Student: At this site, a serine sits exposed at the start of a helix. The target is an anti-sigma factor antagonist from Desulfovibrio, possibly just one domain of it, and the design is a 72-residue minibinder.

Target: MMSTRQIWKAEQQGSAIALSGEIDYTVTTQVRSYLLEQAGQGTGAMSLHLGELEYLDSSGLAVLIELRRVLMQAGRSLTVTAVSAQVRKIFNLTQVGQLFGV

Starting binder: GKLRIIVLKDLDIPLGPVDVDIANFSEDELKIVRKGYKKAKKAIEEGKYKQVLLVAIDDDGNAAIFVLRKKQ

Folding the sequences together gives this model.
Amino acid sequence: MMSTRQIWKAEQQGSAIALSGEIDYTVTTQVRSYLLEQAGQGTGAMSLHLGELEYLDSSGLAVLIELRRVLMQAGRSLTVTAVSAQVRKIFNLTQVGQLFGV
Amino acid sequence: GKLRIIVLKDLDIPLGPVDVDIANFSEDELKIVRKGYKKAKKAIEEGKYKQVLLVAIDDDGNAAIFVLRKKQ
Repeated sequence: MMSTRQIWKAEQQGSAIALSGEIDYTVTTQVRSYLLEQAGQGTGAMSLHLGELEYLDSSGLAVLIELRRVLMQAGRSLTVTAVSAQVRKIFNLTQVGQLFGV
Repeated sequence: GKLRIIVLKDLDIPLGPVDVDIANFSEDELKIVRKGYKKAKKAIEEGKYKQVLLVAIDDDGNAAIFVLRKKQ
């Protein structure tokens, strides 16, 4: 039975949003909704800090790609300012780091 | 722009299900993406790979990601 804590967290760090914990397909709907809402509340470039994000699967990667596309359609950019070792491995293997300035 | 297709087979990375969004690719780009998708799907059906991650990226900033795996 569920004895779980929330496995991911987001917090504002100045003008950036820090994501931490674990993002997988079980929470990607929540993560997507949160990030799109934050994008809608802001203007200009959006920055994500992923240095404490210890787990990201392909569904979470797809959320980041969708967020970037939505921002670009509005003339804005998405930058990732830090990545954990696991996220860097995914970015390197998929060669998508250039999309995020990493 | 220039379209890149990156195909990663039996990756040592976590692959969860994803929603596919190809709405912003041109028709010419979509032809290339569909060809890559069909090739990856055939390889999985023939048992060459258990799963494939396909990433499509063009110079205009459009990108899509596909996770293909054998049906149950």

Tutor: That is the target's Ser58, which hydrogen-bonds to the backbone of a long binder loop. Nearby, binder strands meet the target's Leu61, Ile65, Leu93 and Thr94. All structures and outcomes here come from computation, not experiment.

Student: Does Asn24Phe reduce the binder's hold on the target?

Tutor: No, the predicted hold becomes firmer. This loop asparagine only grazes the target's Arg69 and Gln73, whereas phenylalanine rests against Arg69. An aromatic ring suits arginine's long chain and flat, charged tip, which may explain the gain. This becomes the working design, the baseline for comparison.

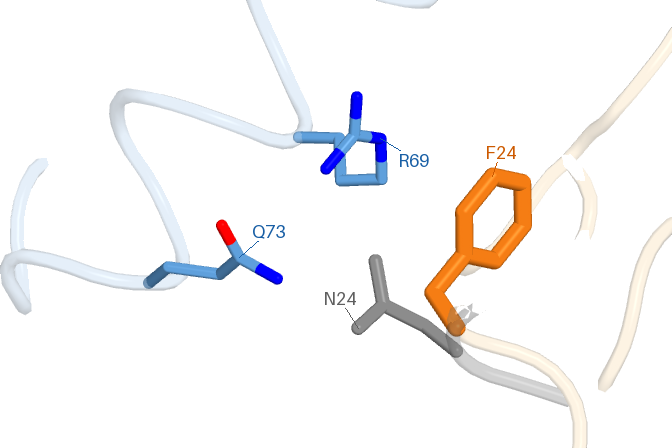
Asn24Phe beside the target's Arg69 and Gln73, with the old side chain gray, the new one orange and target residues blue. Only one of the repeated predictions is pictured each time, with dashes for its possible hydrogen bonds; only those that persist from model to model count as bonds in the text.

Student: I only have budget for variants that improve binding. Does Gly16Phe + Ala64Phe qualify?

Tutor: It doesn't; predicted binding drops sharply. Gly16, in the long loop, bonds through its backbone to the target's Ser58, and Ala64, on the third strand, brushes the target's Ile65. With both rings added, no reliable bound arrangement emerges. Crowding is plausible, but either change could be responsible.

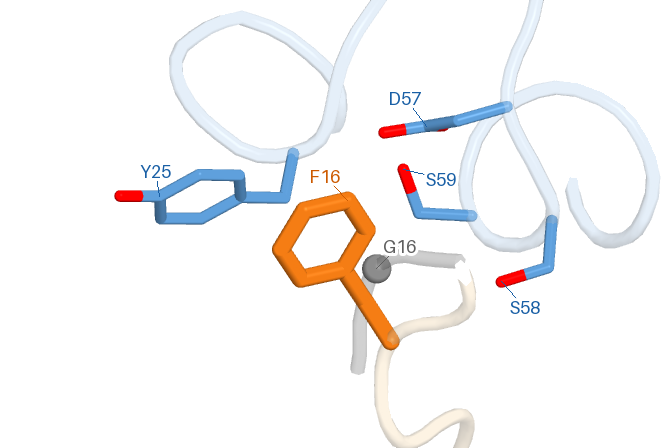
Gly16Phe with the target's Tyr25, Asp57, Ser58 and Ser59.

Student: Does Val20Ser make the binder stickier?

Tutor: Yes, it is predicted to be stickier, and the change stays. Neither residue at this loop position keeps contact with the target. Elsewhere, the binder's Ile13 gains contact with the target's Leu93, and its Ile57 with Val96. The smaller, polar serine may let the loop settle differently.

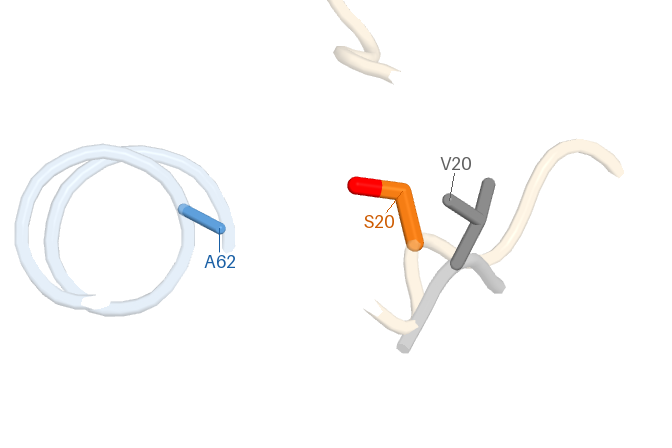
Val20Ser with the target's Ala62.

Student: Is Leu15Ile + Ile32Glu likely to hurt the interaction?

Tutor: No, the predicted interaction stays about the same. Loop residue Leu15 skims the target's Asp57 and Ser58, and isoleucine skims only Ser58. Position 32, in the binder's first helix, makes no lasting target contact either way. Neither change is kept.

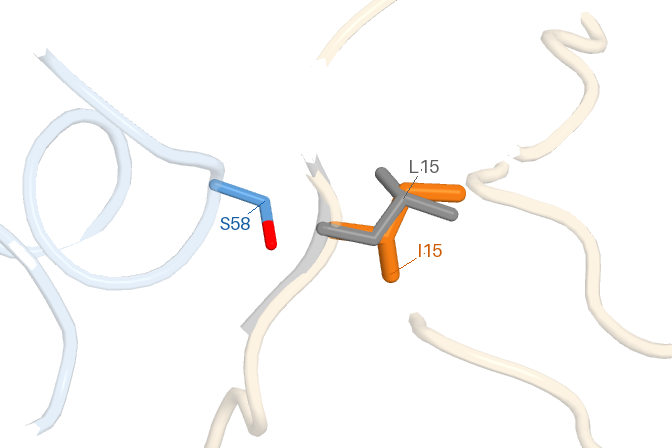
Leu15Ile with the target's Ser58.

Student: Does Ile6Leu + Leu53Pro loosen the hold?

Tutor: Yes, the predicted hold is greatly reduced, and the complex cannot be placed with confidence. Ile6, on the first strand, normally lies against the target's Gln95, while Leu53, on the second, grazes Ser58 and Thr94. Proline lacks the backbone NH used in strand pairing and may disrupt the sheet, though it isn't tested alone.

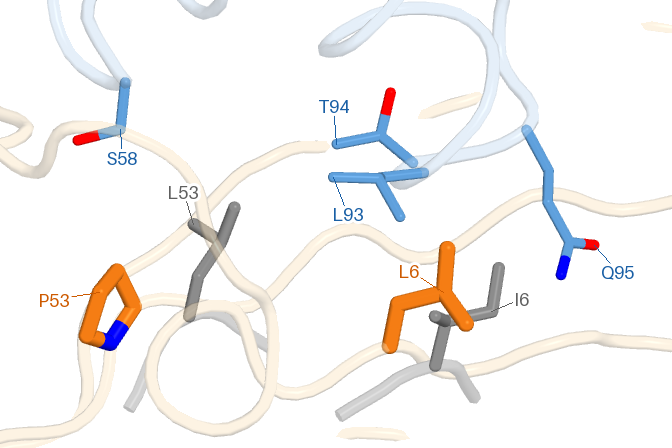
Ile6Leu + Leu53Pro with the target's Ser58, Leu93, Thr94 and Gln95.

Student: Does Pro14Gln qualify as an improvement?

Tutor: It doesn't; predicted binding goes down. This loop proline nestles against the target's Tyr55 and Asp57 and makes a backbone-to-backbone hydrogen bond with Ser58. Glutamine retains only Tyr55. The binder's Ile57 also loses the target's Val96, although its Asp21 gains a salt bridge to Arg69. Proline's rigid ring probably shapes the loop to fit, so it stays.

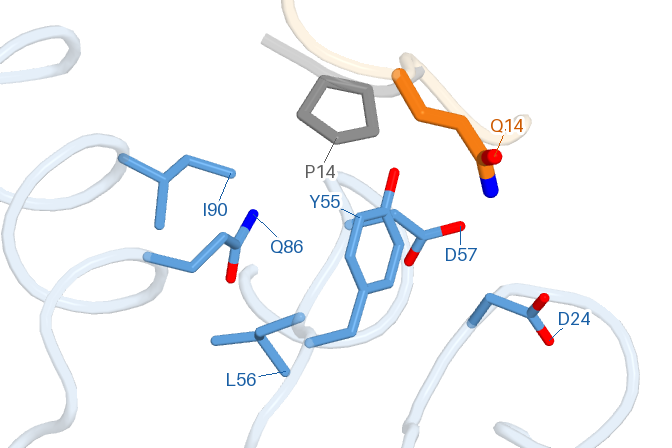
Pro14Gln with the target's Asp24, Tyr55, Leu56, Asp57, Gln86 and Ile90.

Student: Is the binder stickier with Leu11Glu + Gly61Gln?

Tutor: Yes, the prediction is stickier, and both join the working design. Loop position 11 has no steady target contact before or after. On the third strand, glutamine keeps Gly61's backbone hydrogen bond to the target's Arg68 and adds a side chain long enough to lean on Leu99. That could help, but the pairing leaves the credit unassigned.

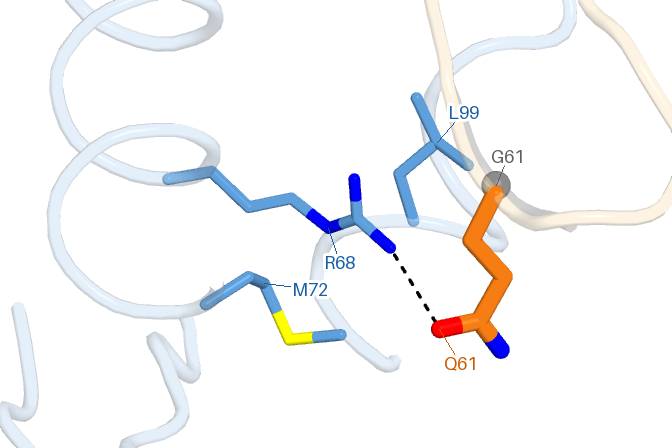
Gly61Gln with the target's Arg68, Met72 and Leu99.

Student: Would Leu15Ile alone hurt the interaction?

Tutor: No, it is expected to stay much the same. Both isomers only brush the target's Ser58. Other contacts appear, from the binder's Leu53 to Ser58, Asp60's backbone to Arg68 and Ala63 to the target's Ile65, but bring no clear predicted benefit. Leucine remains.

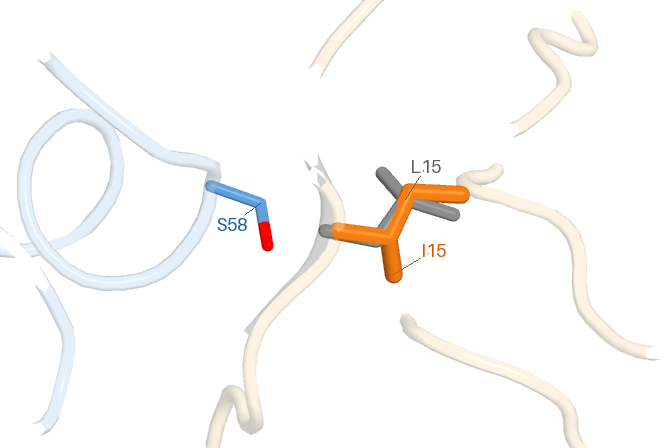
Leu15Ile beside the target's Ser58.

Student: Does Asp19Glu + Asp60Asn weaken the hold?

Tutor: No, the predicted hold is essentially unaffected. One change lengthens an acid and the other removes a charge, but both sit in loops without persistent target contact before or after. The working design stays as it is.

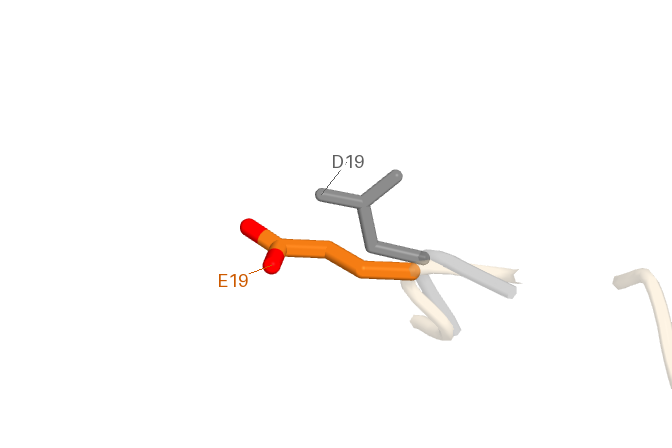
Asp19Glu, with no target residue near enough to show.

Student: Does Gly36Arg earn a place in my budget?

Tutor: It does; predicted binding goes up, so it is carried forward. Neither residue at this first-helix position engages the target. The binder's Asp21 gains close contact and a salt bridge with the target's Arg69, while its Ile57 loses Gln95 and its Ile65 loses the target's Ile65. Arginine favors helices more than glycine does, so it may act by steadying the binder.

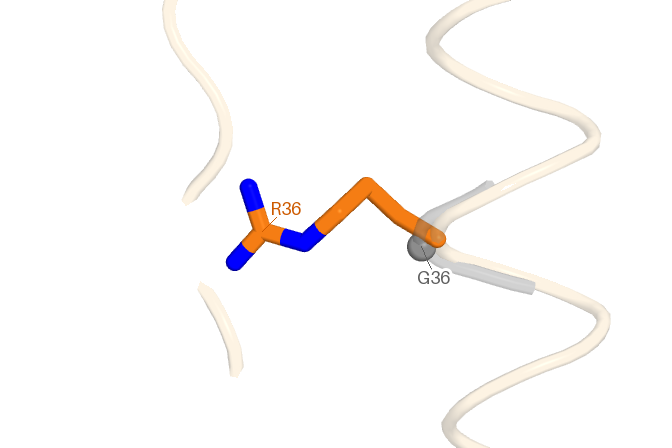
Gly36Arg, with no target residue in range.

Student: Does Ile57Val + Gln61Gly make it stickier?

Tutor: No, it is predicted to be less sticky, so both are dropped. On the second strand, Ile57 lightly meets the target's Gln95, Val96 and Leu99, and valine settles against Leu99. Glycine at 61 keeps the backbone bond to Arg68 but loses glutamine's additional hydrogen bond there and its Leu99 contact. The binder's Asp21 also lets go of Arg69. This fits a useful role for Gln61 without isolating it.

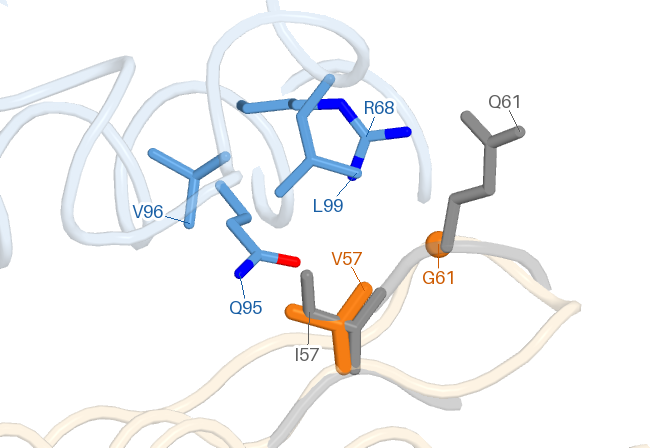
Ile57Val + Gln61Gly with the target's Arg68, Gln95, Val96 and Leu99.

Student: Is Lys38Glu likely to harm the interaction?

Tutor: No, the predicted interaction hardly moves. The charge reverses in the first helix, but neither side chain has a steady partner on the target, which probably explains the indifference. Lysine stays.

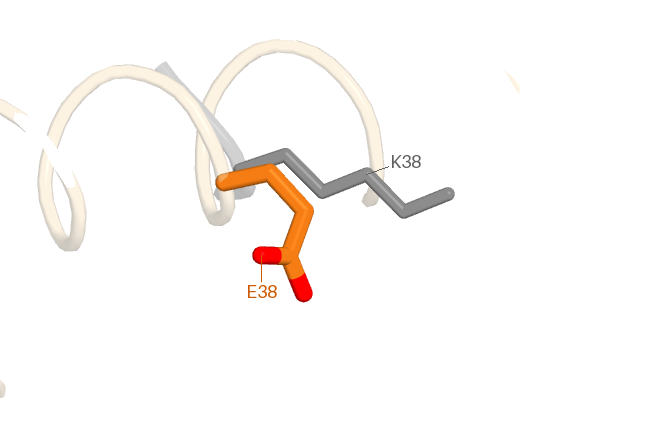
Lys38Glu, with no target residue close enough to draw.

Student: Does Glu29Asp + Gln51Asn reduce the hold?

Tutor: No, the modelled hold becomes firmer, and both are kept. Each shortens a polar side chain, in the first helix and second strand respectively, with no lasting target contact before or after. The binder's Gln61 even loses its additional hydrogen bond to the target's Arg68. The contacts don't explain this gain.

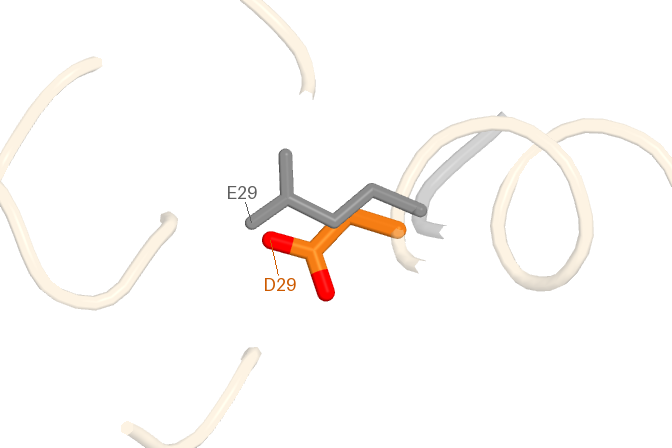
Glu29Asp, with no target residue nearby to show.

Student: Does Ile57Thr qualify for the budget?

Tutor: It doesn't; predicted binding falls. This strand isoleucine grazes the target's Gln95 and Leu99, while threonine only grazes Val96, and the binder's Asp21 loses its salt bridge to Arg69. Both replacements tried at 57 are smaller, so isoleucine's nonpolar bulk may support the fit despite its light contacts. It stays.

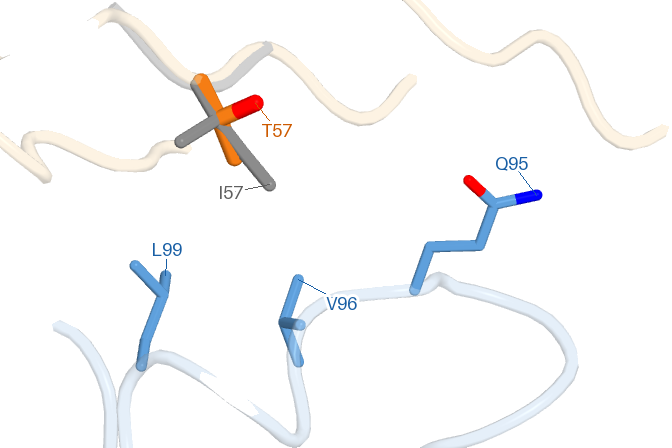
Ile57Thr with the target's Gln95, Val96 and Leu99.

Student: Does Val55Ser + Val67Ile add stickiness?

Tutor: No, it is predicted to be far less sticky, and neither is kept. On the second strand, serine preserves Val55's contact with the target's Thr94 and adds a hydrogen bond to its backbone. On the third, isoleucine presses on Ser58, which Val67 only brushed. But the binder's loop loses Pro17's backbone bond to Ser59 and Val18's contacts with Ser58 and Ala62. Either change might displace the loop, outweighing the new contacts.

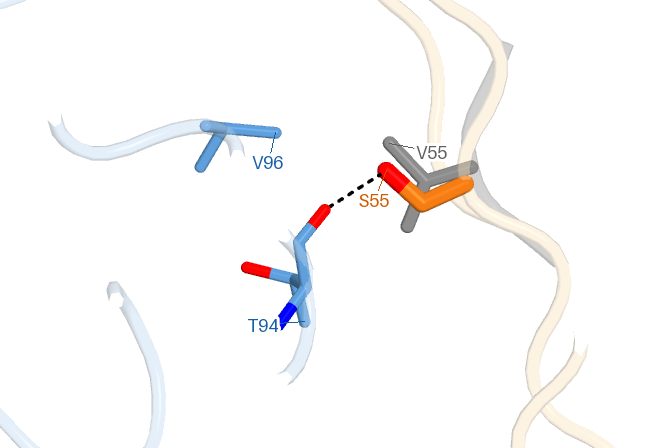
Val55Ser with the target's Thr94 and Val96.

Student: Is Ile6Thr + Pro14Asp likely to hurt?

Tutor: Yes, it is predicted to hurt. On the first strand, Ile6's snug contact with the target's Gln95 gives way to glancing ones with Leu93, Thr94 and Gln95. Aspartate at 14 keeps the Ser58 backbone bond and the Tyr55 contact, even hydrogen-bonding to that tyrosine, but loses Asp57, as glutamine did. The binder's Ile57 gains the target's Leu99, and its Ala63 gains Ile65, without making up the loss. Like charges at 14 and the target's Asp57 may repel, though the smaller threonine could also be responsible.

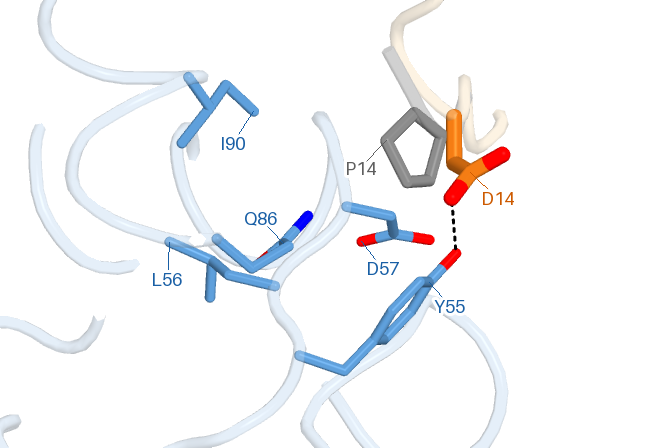
Pro14Asp with the target's Tyr55, Leu56, Asp57, Gln86 and Ile90.

Student: Which design comes out best?

Tutor: The one carrying Leu11Glu + Val20Ser + Asn24Phe + Glu29Asp + Gly36Arg + Gln51Asn + Gly61Gln. It is predicted to bind far better than the start, with a confidently modelled interface.

Final binder: GKLRIIVLKDEDIPLGPVDSDIAFFSEDDLKIVRKRYKKAKKAIEEGKYKNVLLVAIDDDQNAAIFVLRKKQ

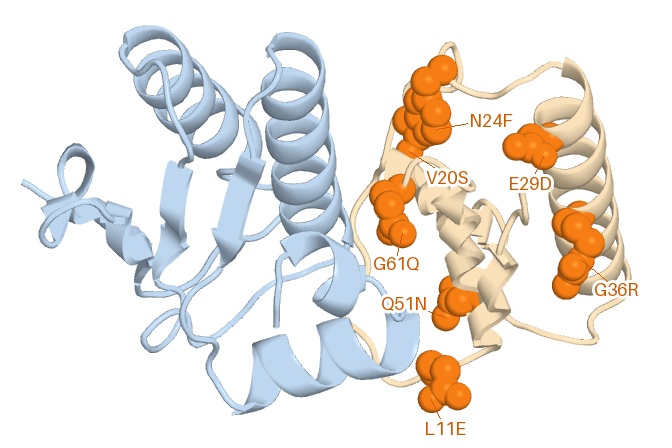
The whole final complex, with the target pale blue, the binder pale orange and side chains that differ from the start as orange spheres.

Student: What does this target want from a binder?

Tutor: The predictions favor a closely fitted loop whose backbone hydrogen-bonds to the target's Ser58 and Ser59. That loop has proline at 14 against Tyr55 and Asp57, glycine at 16, proline at 17 against Tyr25, and valine at 18 against Ser58 and Ala62.

Around it, they favor nonpolar binder side chains: Ile6 against the target's Gln95, Leu8 and Val55 at Thr94, Ile13 over Ile90 and Leu93, Ile65 against Leu61 and Ala62, and isoleucine retained at 57. The target's Arg69 suits an aromatic ring at binder position 24 and an acid at 21, while glutamine at 61 spans Arg68 and Leu99. Away from the interface, serine at 20 and arginine at 36 are favored, probably for indirect reasons.

The predictions disfavor polar replacements for the binder's Pro14 or Ile57. On the weaker evidence of paired changes, they also caution against bulky rings at 16 and 64, proline within a strand, and trading nonpolar side chains at 6 or 55 for small polar ones.